# Designing a minibinder against an actinomycete phospholipase A2-like protein

The site on this phospholipase A2-like protein from Actinomycetes poses a problem of mixed chemistry. A helical stretch presents aromatic rings and small alanines among polar and charged side chains, while a neighboring loop adds serines, prolines and more aromatic surface. A binder has to cover the nonpolar parts while compensating the polar groups for any water it displaces.

Target sequence: MVASLALLVGAGVGQAAINAPAVTDDYLFSKSLAQFASIRTQRPYSTQLDWSSDGCSWSPDNPFGFKFLPACHRHDFGYRNYKRQGRFNETTRLRIDNNFKSDMYHQCAGNWSCNRTADAYYQAVRQFGAS

Starting minibinder, 88 residues: DEKKKKKIKKKIKKLIDEIIKILDEIEEILKKMPNPPKGYLIQVFILKIMMKFLKENFEPDDENLLKDFLQFLRNKKKILKKLKKELQ

This is the structural model for those sequences.
Amino acid sequence: MVASLALLVGAGVGQAAINAPAVTDDYLFSKSLAQFASIRTQRPYSTQLDWSSDGCSWSPDNPFGFKFLPACHRHDFGYRNYKRQGRFNETTRLRIDNNFKSDMYHQCAGNWSCNRTADAYYQAVRQFGAS
Amino acid sequence: DEKKKKKIKKKIKKLIDEIIKILDEIEEILKKMPNPPKGYLIQVFILKIMMKFLKENFEPDDENLLKDFLQFLRNKKKILKKLKKELQ
Repeated sequence: MVASLALLVGAGVGQAAINAPAVTDDYLFSKSLAQFASIRTQRPYSTQLDWSSDGCSWSPDNPFGFKFLPACHRHDFGYRNYKRQGRFNETTRLRIDNNFKSDMYHQCAGNWSCNRTADAYYQAVRQFGAS
Repeated sequence: DEKKKKKIKKKIKKLIDEIIKILDEIEEILKKMPNPPKGYLIQVFILKIMMKFLKENFEPDDENLLKDFLQFLRNKKKILKKLKKELQ
């Protein structure tokens, strides 16, 4: 019981209310996409952060097997948490969308066809993502 | 060689036009439905944007990338024809 209480107290520090906007921005803009993907498997602070995602289901099949799913997960994370936090507007949406484009380019590793597919995905979120 | 790449690029542009035409036909079918599947109209819009952008901006100089993209477009056309048939 004492050891369990000590673990709960230690975990309780990790379970305390977080600064959700600051943690959201850290995960979106400071972590690498690979770091984000790893963090997402653990879904930390799940009562305070929205980790839900429909992936790339709004978009066509990924040509050439390009690995855009992690970028789609982070894009959803940005949109859903900014909406939850009352921070979603055209300025912040543009920042999240630009980060999405950057994430996809990173996954492309210089592949021309992949970069052009990323450009098309970017245009789609610009056109449809405000809702 | 340059002649071979030019021939592949021409095939790519023709396939893009065919895909856009099929997407237009699917869009018309969906618009006539009283309650179309929620995401299909958005996906058709996204695909048309992708096809138009790629048609105007697709200028790779690598023959293998050209061949890969041609095969991708052939597969996409096949999938869209199947979808159109299923919606009818």

All structures and binding outcomes here come from computation, and none has been measured. Each candidate is made from the best design so far, called the parent, and compared with it.

## Isoleucine 49 to threonine

Ile49 sits in the binder's second helix. Its contacts are unknown, because the starting design cannot be placed reliably on the target. With threonine here, predicted affinity increases, and the candidate becomes the parent. Thr49 rests against target Ala120 and Gln123. A smaller, partly polar side chain may suit a spot shared by a methyl group and an amide, though there is no earlier pose for comparison.

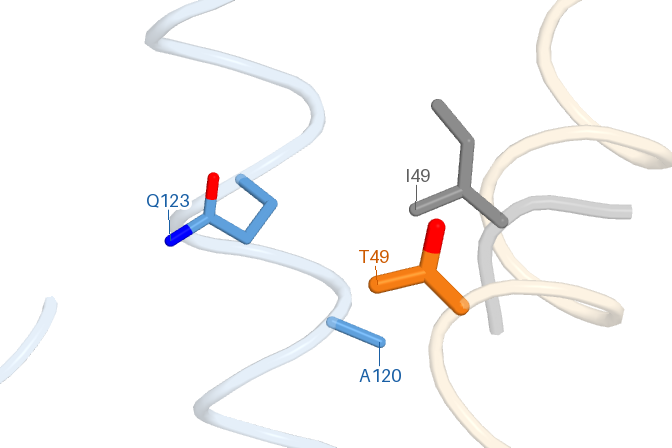
Isoleucine 49 to threonine, with the old side chain in gray, the new one in orange, and target Ala120 and Gln123 in blue. Throughout, dashed lines are the polar contacts of just the one model drawn; only those that persist from model to model count as bonds in the text.

## Methionine 50 to glutamine

Next along the binder helix, Met50 lies against target Thr117. The glutamine candidate outperforms the parent in silico and is carried forward. Gln50 forms a hydrogen bond to Thr117, so the gain probably comes from giving that threonine a polar partner of about methionine's length.

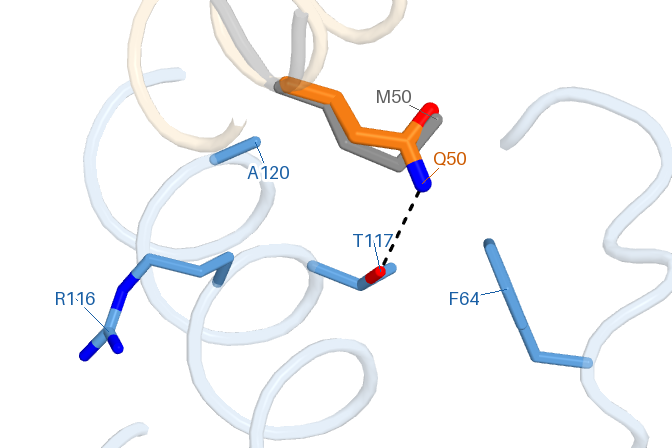
Methionine 50 to glutamine, with target Phe64, Arg116, Thr117 and Ala120.

## Leucine 54 to phenylalanine

Leu54, also in helix 2, touches target Trp112, Ser113 and Arg116. Predicted affinity increases with phenylalanine, and the mutation is kept. Phe54 meets the same residues, while binder Phe69 gains contact with target Phe64. A side chain that reaches farther than leucine may cover this patch more fully.

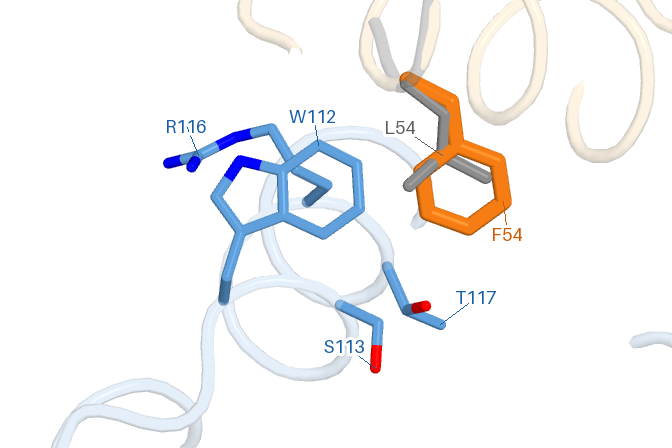
Leucine 54 to phenylalanine, with target Trp112, Ser113, Arg116 and Thr117.

## Glutamate 59 to leucine

Glu59, in the binder loop after helix 2, leans on target Trp112. This candidate underperforms by a wide margin in silico and is dropped. Leu59 still touches Trp112, but its neighbors shift. Binder Asn57 loses its backbone hydrogen bond to that tryptophan, and binder Phe58 trades its packing there for a backbone hydrogen bond. Binder Phe69 also leaves target Phe64. Glutamate may help maintain a loop shape that fits around Trp112.

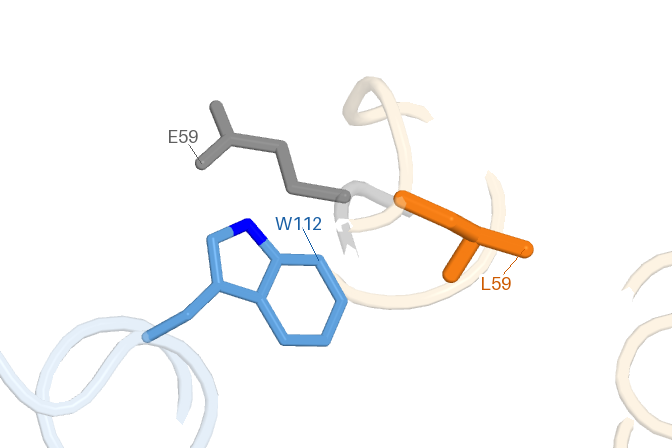
Glutamate 59 to leucine, beside target Trp112.

## Proline 60 to phenylalanine

Pro60 belongs to the same loop and also contacts target Trp112. With phenylalanine, predicted affinity decreases, so the parent stands. Phe60 keeps the contact and binder Gln43 gains one with target Trp58, but binder Glu59 loses Trp112, and binder Phe69 and Phe72 lose target Phe64. Proline's constrained backbone probably serves this loop better than a large ring does.

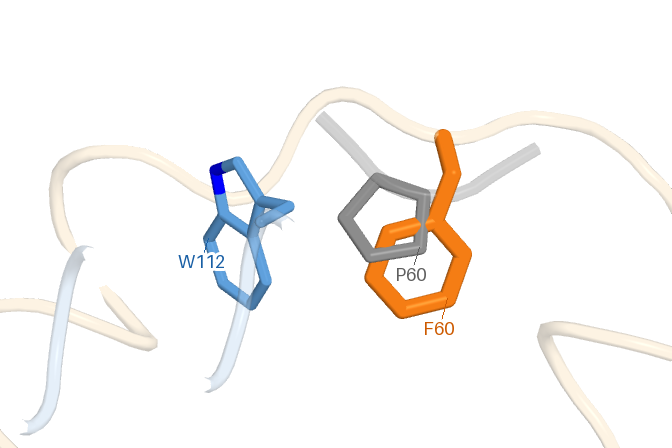
Proline 60 to phenylalanine, beside target Trp112.

## Phenylalanine 54 to methionine

The parent's Phe54 covers target Trp112, Ser113 and Arg116. Methionine leaves predicted affinity about the same, and phenylalanine stays. Met54 reaches the same residues, which suggests that reach matters more here than aromaticity. The contact between binder Phe69 and target Phe64 disappears at no evident cost.

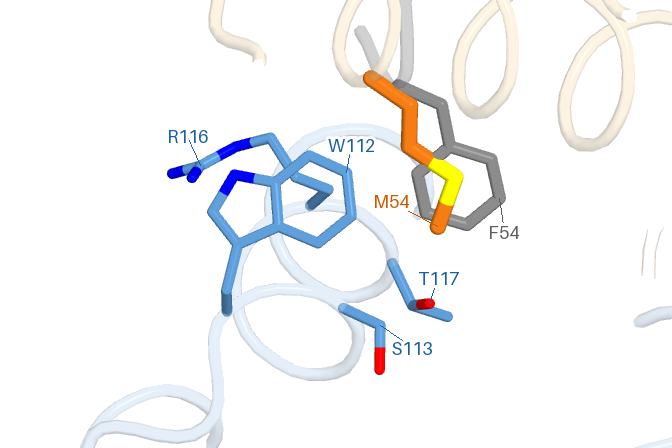
Phenylalanine 54 to methionine, with target Trp112, Ser113, Arg116 and Thr117.

## Glutamate 59 to proline

Binder Glu59, lying against target Trp112, now gives way to proline. Predicted affinity decreases sharply, and the mutation is discarded. Pro59 retains the contact, but binder Phe58 comes off Trp112, binder Ile46 off target Pro60, and binder Phe69 off target Phe64. Both replacements for Glu59 disrupt the packing of Phe58, consistent with glutamate supporting the loop's arrangement.

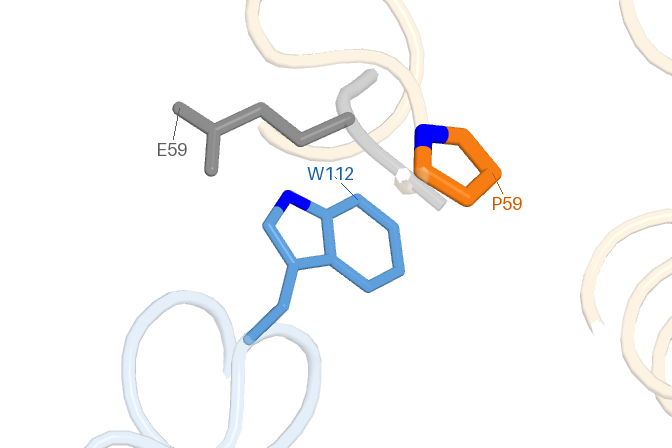
Glutamate 59 to proline, beside target Trp112.

## Phenylalanine 45 to isoleucine

Phe45, in helix 2, spans target Gln123, Ala124, Gln127 and Phe128. The isoleucine candidate greatly underperforms the parent in silico and is set aside. It has no dependable modelled position on the target, so its contacts cannot be read. The broad ring likely provides an anchor that a shorter, branched side chain cannot.

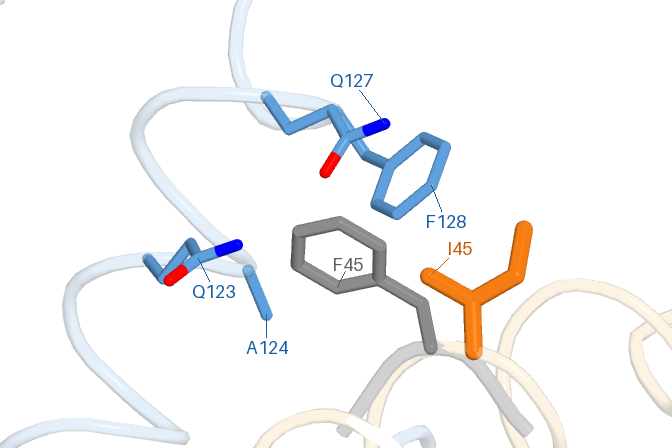
Phenylalanine 45 to isoleucine, with target Gln123, Ala124, Gln127 and Phe128.

## Phenylalanine 53 to aspartate

Phe53, two turns along helix 2, lies across target Arg116, Asp119, Ala120 and Gln123. Aspartate brings a large decrease in predicted affinity and is not kept. Asp53 forms a salt bridge with Arg116 but sits close to the negative charge of Asp119. Binder Ile46 gains target Ala120, while it and binder Leu47 lose target Pro60, and binder Asn57 loses its backbone hydrogen bond to target Trp112. Repulsion and the cost of dehydrating a carboxylate plausibly outweigh the salt bridge.

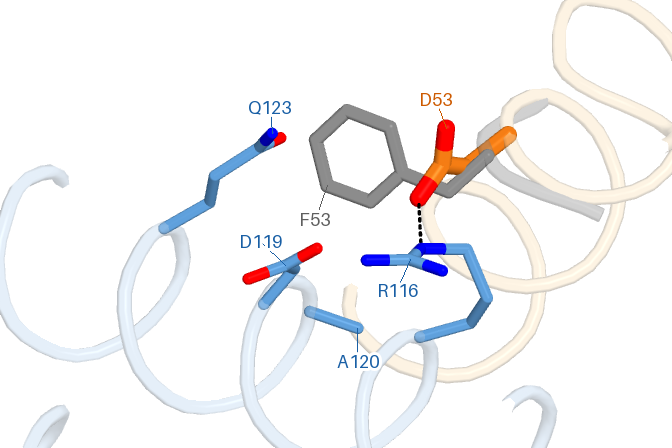
Phenylalanine 53 to aspartate, with target Arg116, Asp119, Ala120 and Gln123.

## Phenylalanine 53 to glycine

This mutation removes the same ring from target Arg116, Asp119, Ala120 and Gln123, leaving no side chain. The candidate outperforms the parent in silico and replaces it. Gly53 only grazes Arg116, and binder Phe69 loses target Phe64. The contacts do not explain the gain, but removing bulk without adding charge may let the helix settle more comfortably.

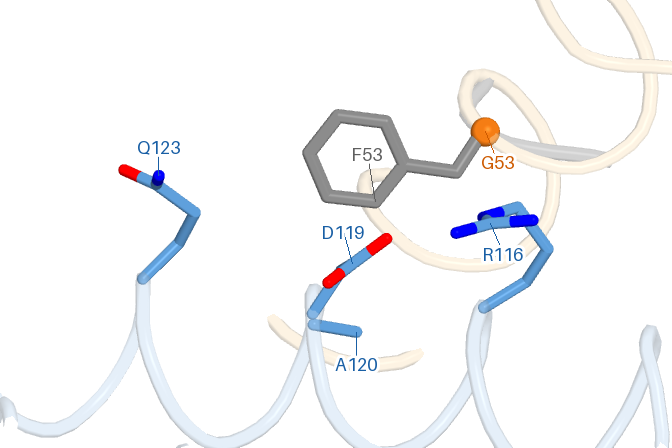
Phenylalanine 53 to glycine, with target Arg116, Asp119, Ala120 and Gln123.

## Phenylalanine 72 to tyrosine

Phe72, in the binder's third helix, rests on target Pro63. Tyrosine performs on a par with it in silico, so the parent remains. Tyr72 makes the same contact, and its hydroxyl appears to add little.

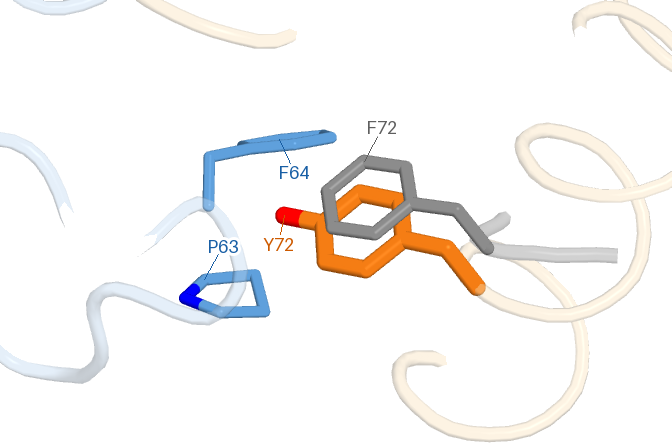
Phenylalanine 72 to tyrosine, with target Pro63 and Phe64.

## Glutamine 43 to arginine

Gln43, in helix 2, touches Ser59 and Pro60 of the target loop. Predicted affinity holds roughly steady with arginine, which is not adopted. Arg43 hydrogen-bonds to the backbone of target Ser57 and lies against target Trp58. The new interactions may simply offset those given up.

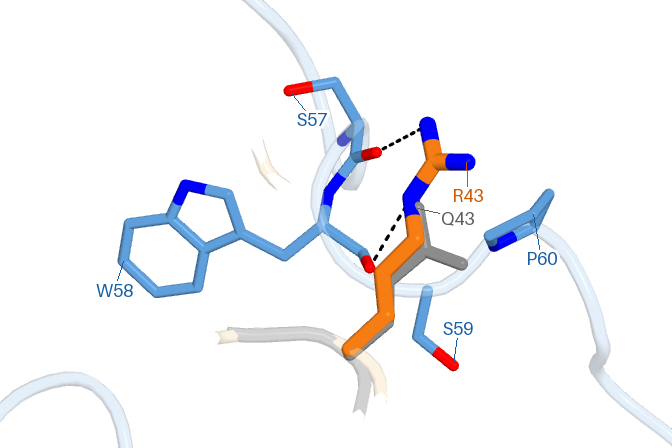
Glutamine 43 to arginine, with target Ser57, Trp58, Ser59 and Pro60.

## Isoleucine 42 to methionine

Ile42, in helix 2, contacts target Phe128. The methionine candidate roughly matches the parent in silico, and isoleucine stays. Met42 reaches target Trp58 and Ala124 as well as Phe128, but the cost of ordering a flexible side chain may cancel that benefit.

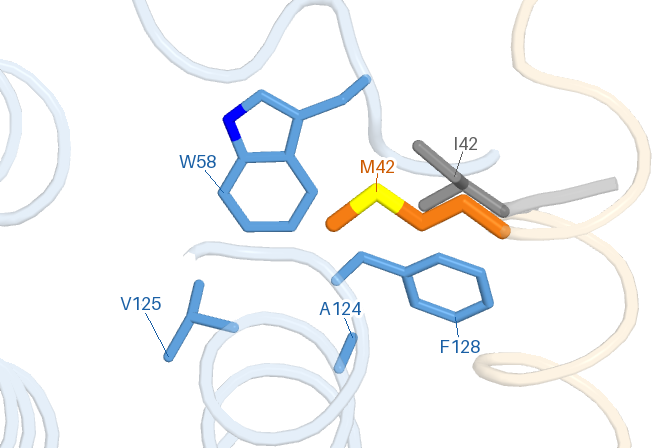
Isoleucine 42 to methionine, with target Trp58, Ala124, Val125 and Phe128.

## Glutamine 43 to lysine, asparagine 57 to aspartate and leucine 65 to glutamate

In the parent, Gln43 touches target Ser59 and Pro60, loop residue Asn57 makes a backbone hydrogen bond to target Trp112, and Leu65 in helix 3 has no lasting target contact. With the three mutations together, predicted affinity increases, and all are carried forward.

Lys43 hydrogen-bonds to the backbone of target Ser57 and Ser59 while still touching Pro60. Asp57 keeps the bond to Trp112 and adds packing and a salt bridge with target Arg116. Glu65 finds no steady partner, and binder Ile46 gains target Ser59. The new polar interactions are a plausible cause, but no mutation can be credited alone.

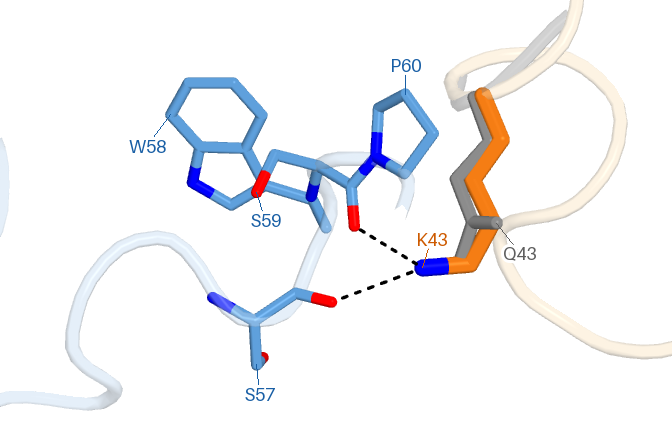
Glutamine 43 to lysine, with target Ser57, Trp58, Ser59 and Pro60.

## Arginine 74 to lysine

Arg74, in helix 3, makes no persistent contact with the target. Predicted affinity is essentially unchanged by lysine, and the parent is retained. Lys74 also stays out of the interface, which probably explains the indifference.

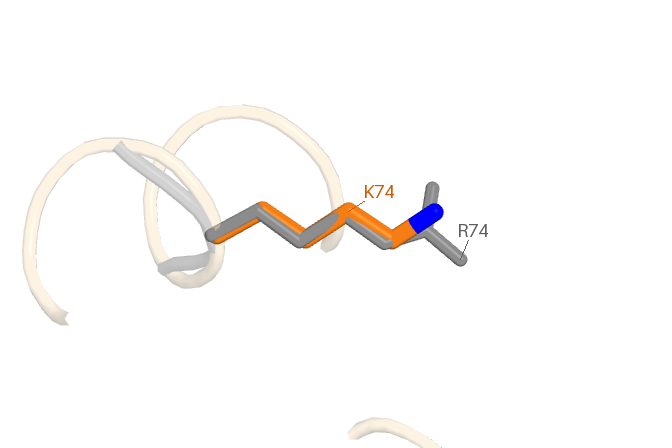
Arginine 74 to lysine, with no target residue near enough to draw.

## Glutamate 56 to asparagine

Glu56, in helix 2, has no regular partner on the target. The asparagine candidate comes out about level in silico and is not taken up. Asn56 finds no partner either, so the charge here seems dispensable.

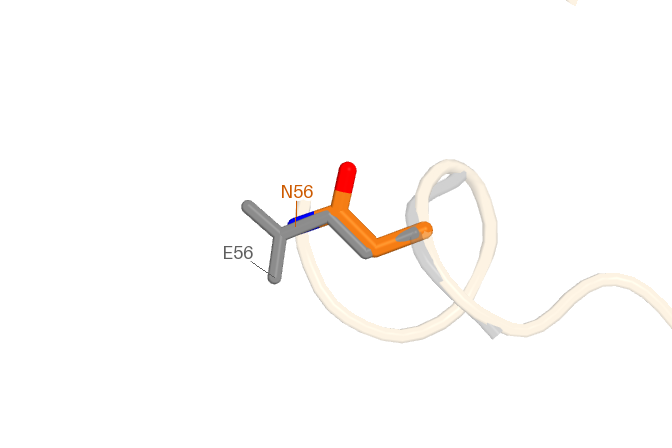
Glutamate 56 to asparagine, with no target residue near enough to draw.

## The resulting design

The overall best is the candidate that adds Lys43, Asp57 and Glu65 to the inherited Thr49, Gln50, Gly53 and Phe54. It far outperforms the starting design in silico, and its interface is predicted with confidence.

Final sequence: DEKKKKKIKKKIKKLIDEIIKILDEIEEILKKMPNPPKGYLIKVFILKTQMKGFKEDFEPDDENELKDFLQFLRNKKKILKKLKKELQ

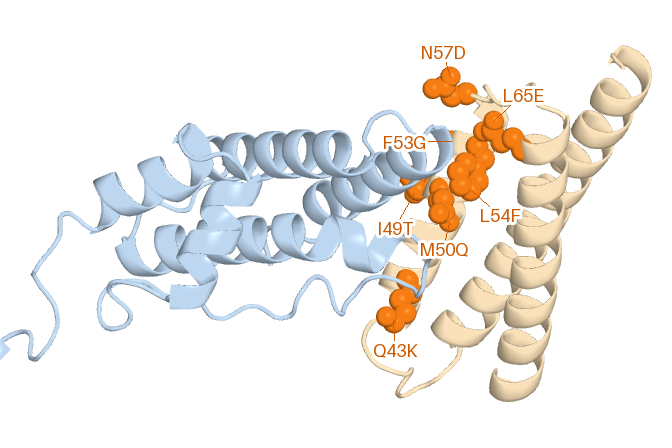
The whole final complex, with the target in pale blue, the binder in pale orange, and side chains that differ from the start as orange spheres.

## What this target wants from a binder

The predictions favor a binder whose second helix carries most of the interface. Phe45 supplies a broad ring against target Gln123, Ala124, Gln127 and Phe128, while nonpolar Ile42, Ile46 and Leu47 together cover target Trp58, Pro60, Tyr121 and their neighbors. Farther along, the preference is for a small threonine at binder position 49, a hydrogen-bonding glutamine at 50 facing target Thr117, glycine at 53, and phenylalanine or methionine at 54.

Binder loop residues 57 to 60, joined by Phe69, gather around target Trp112, and the loop fares best with its Glu59 and Pro60 intact. From helix 3, an aromatic ring at 72 meets target Pro63, and Lys76, never varied, bonds to the backbone of target Asp61. Lys43 facing the target loop and Asp57 facing target Arg116 are favored as part of a set with Glu65.

The predictions argue against trading the ring at 45 for isoleucine, placing a negative charge at 53 beside target Asp119, or disturbing the loop around target Trp112. Extra contacts alone do not reliably increase predicted affinity.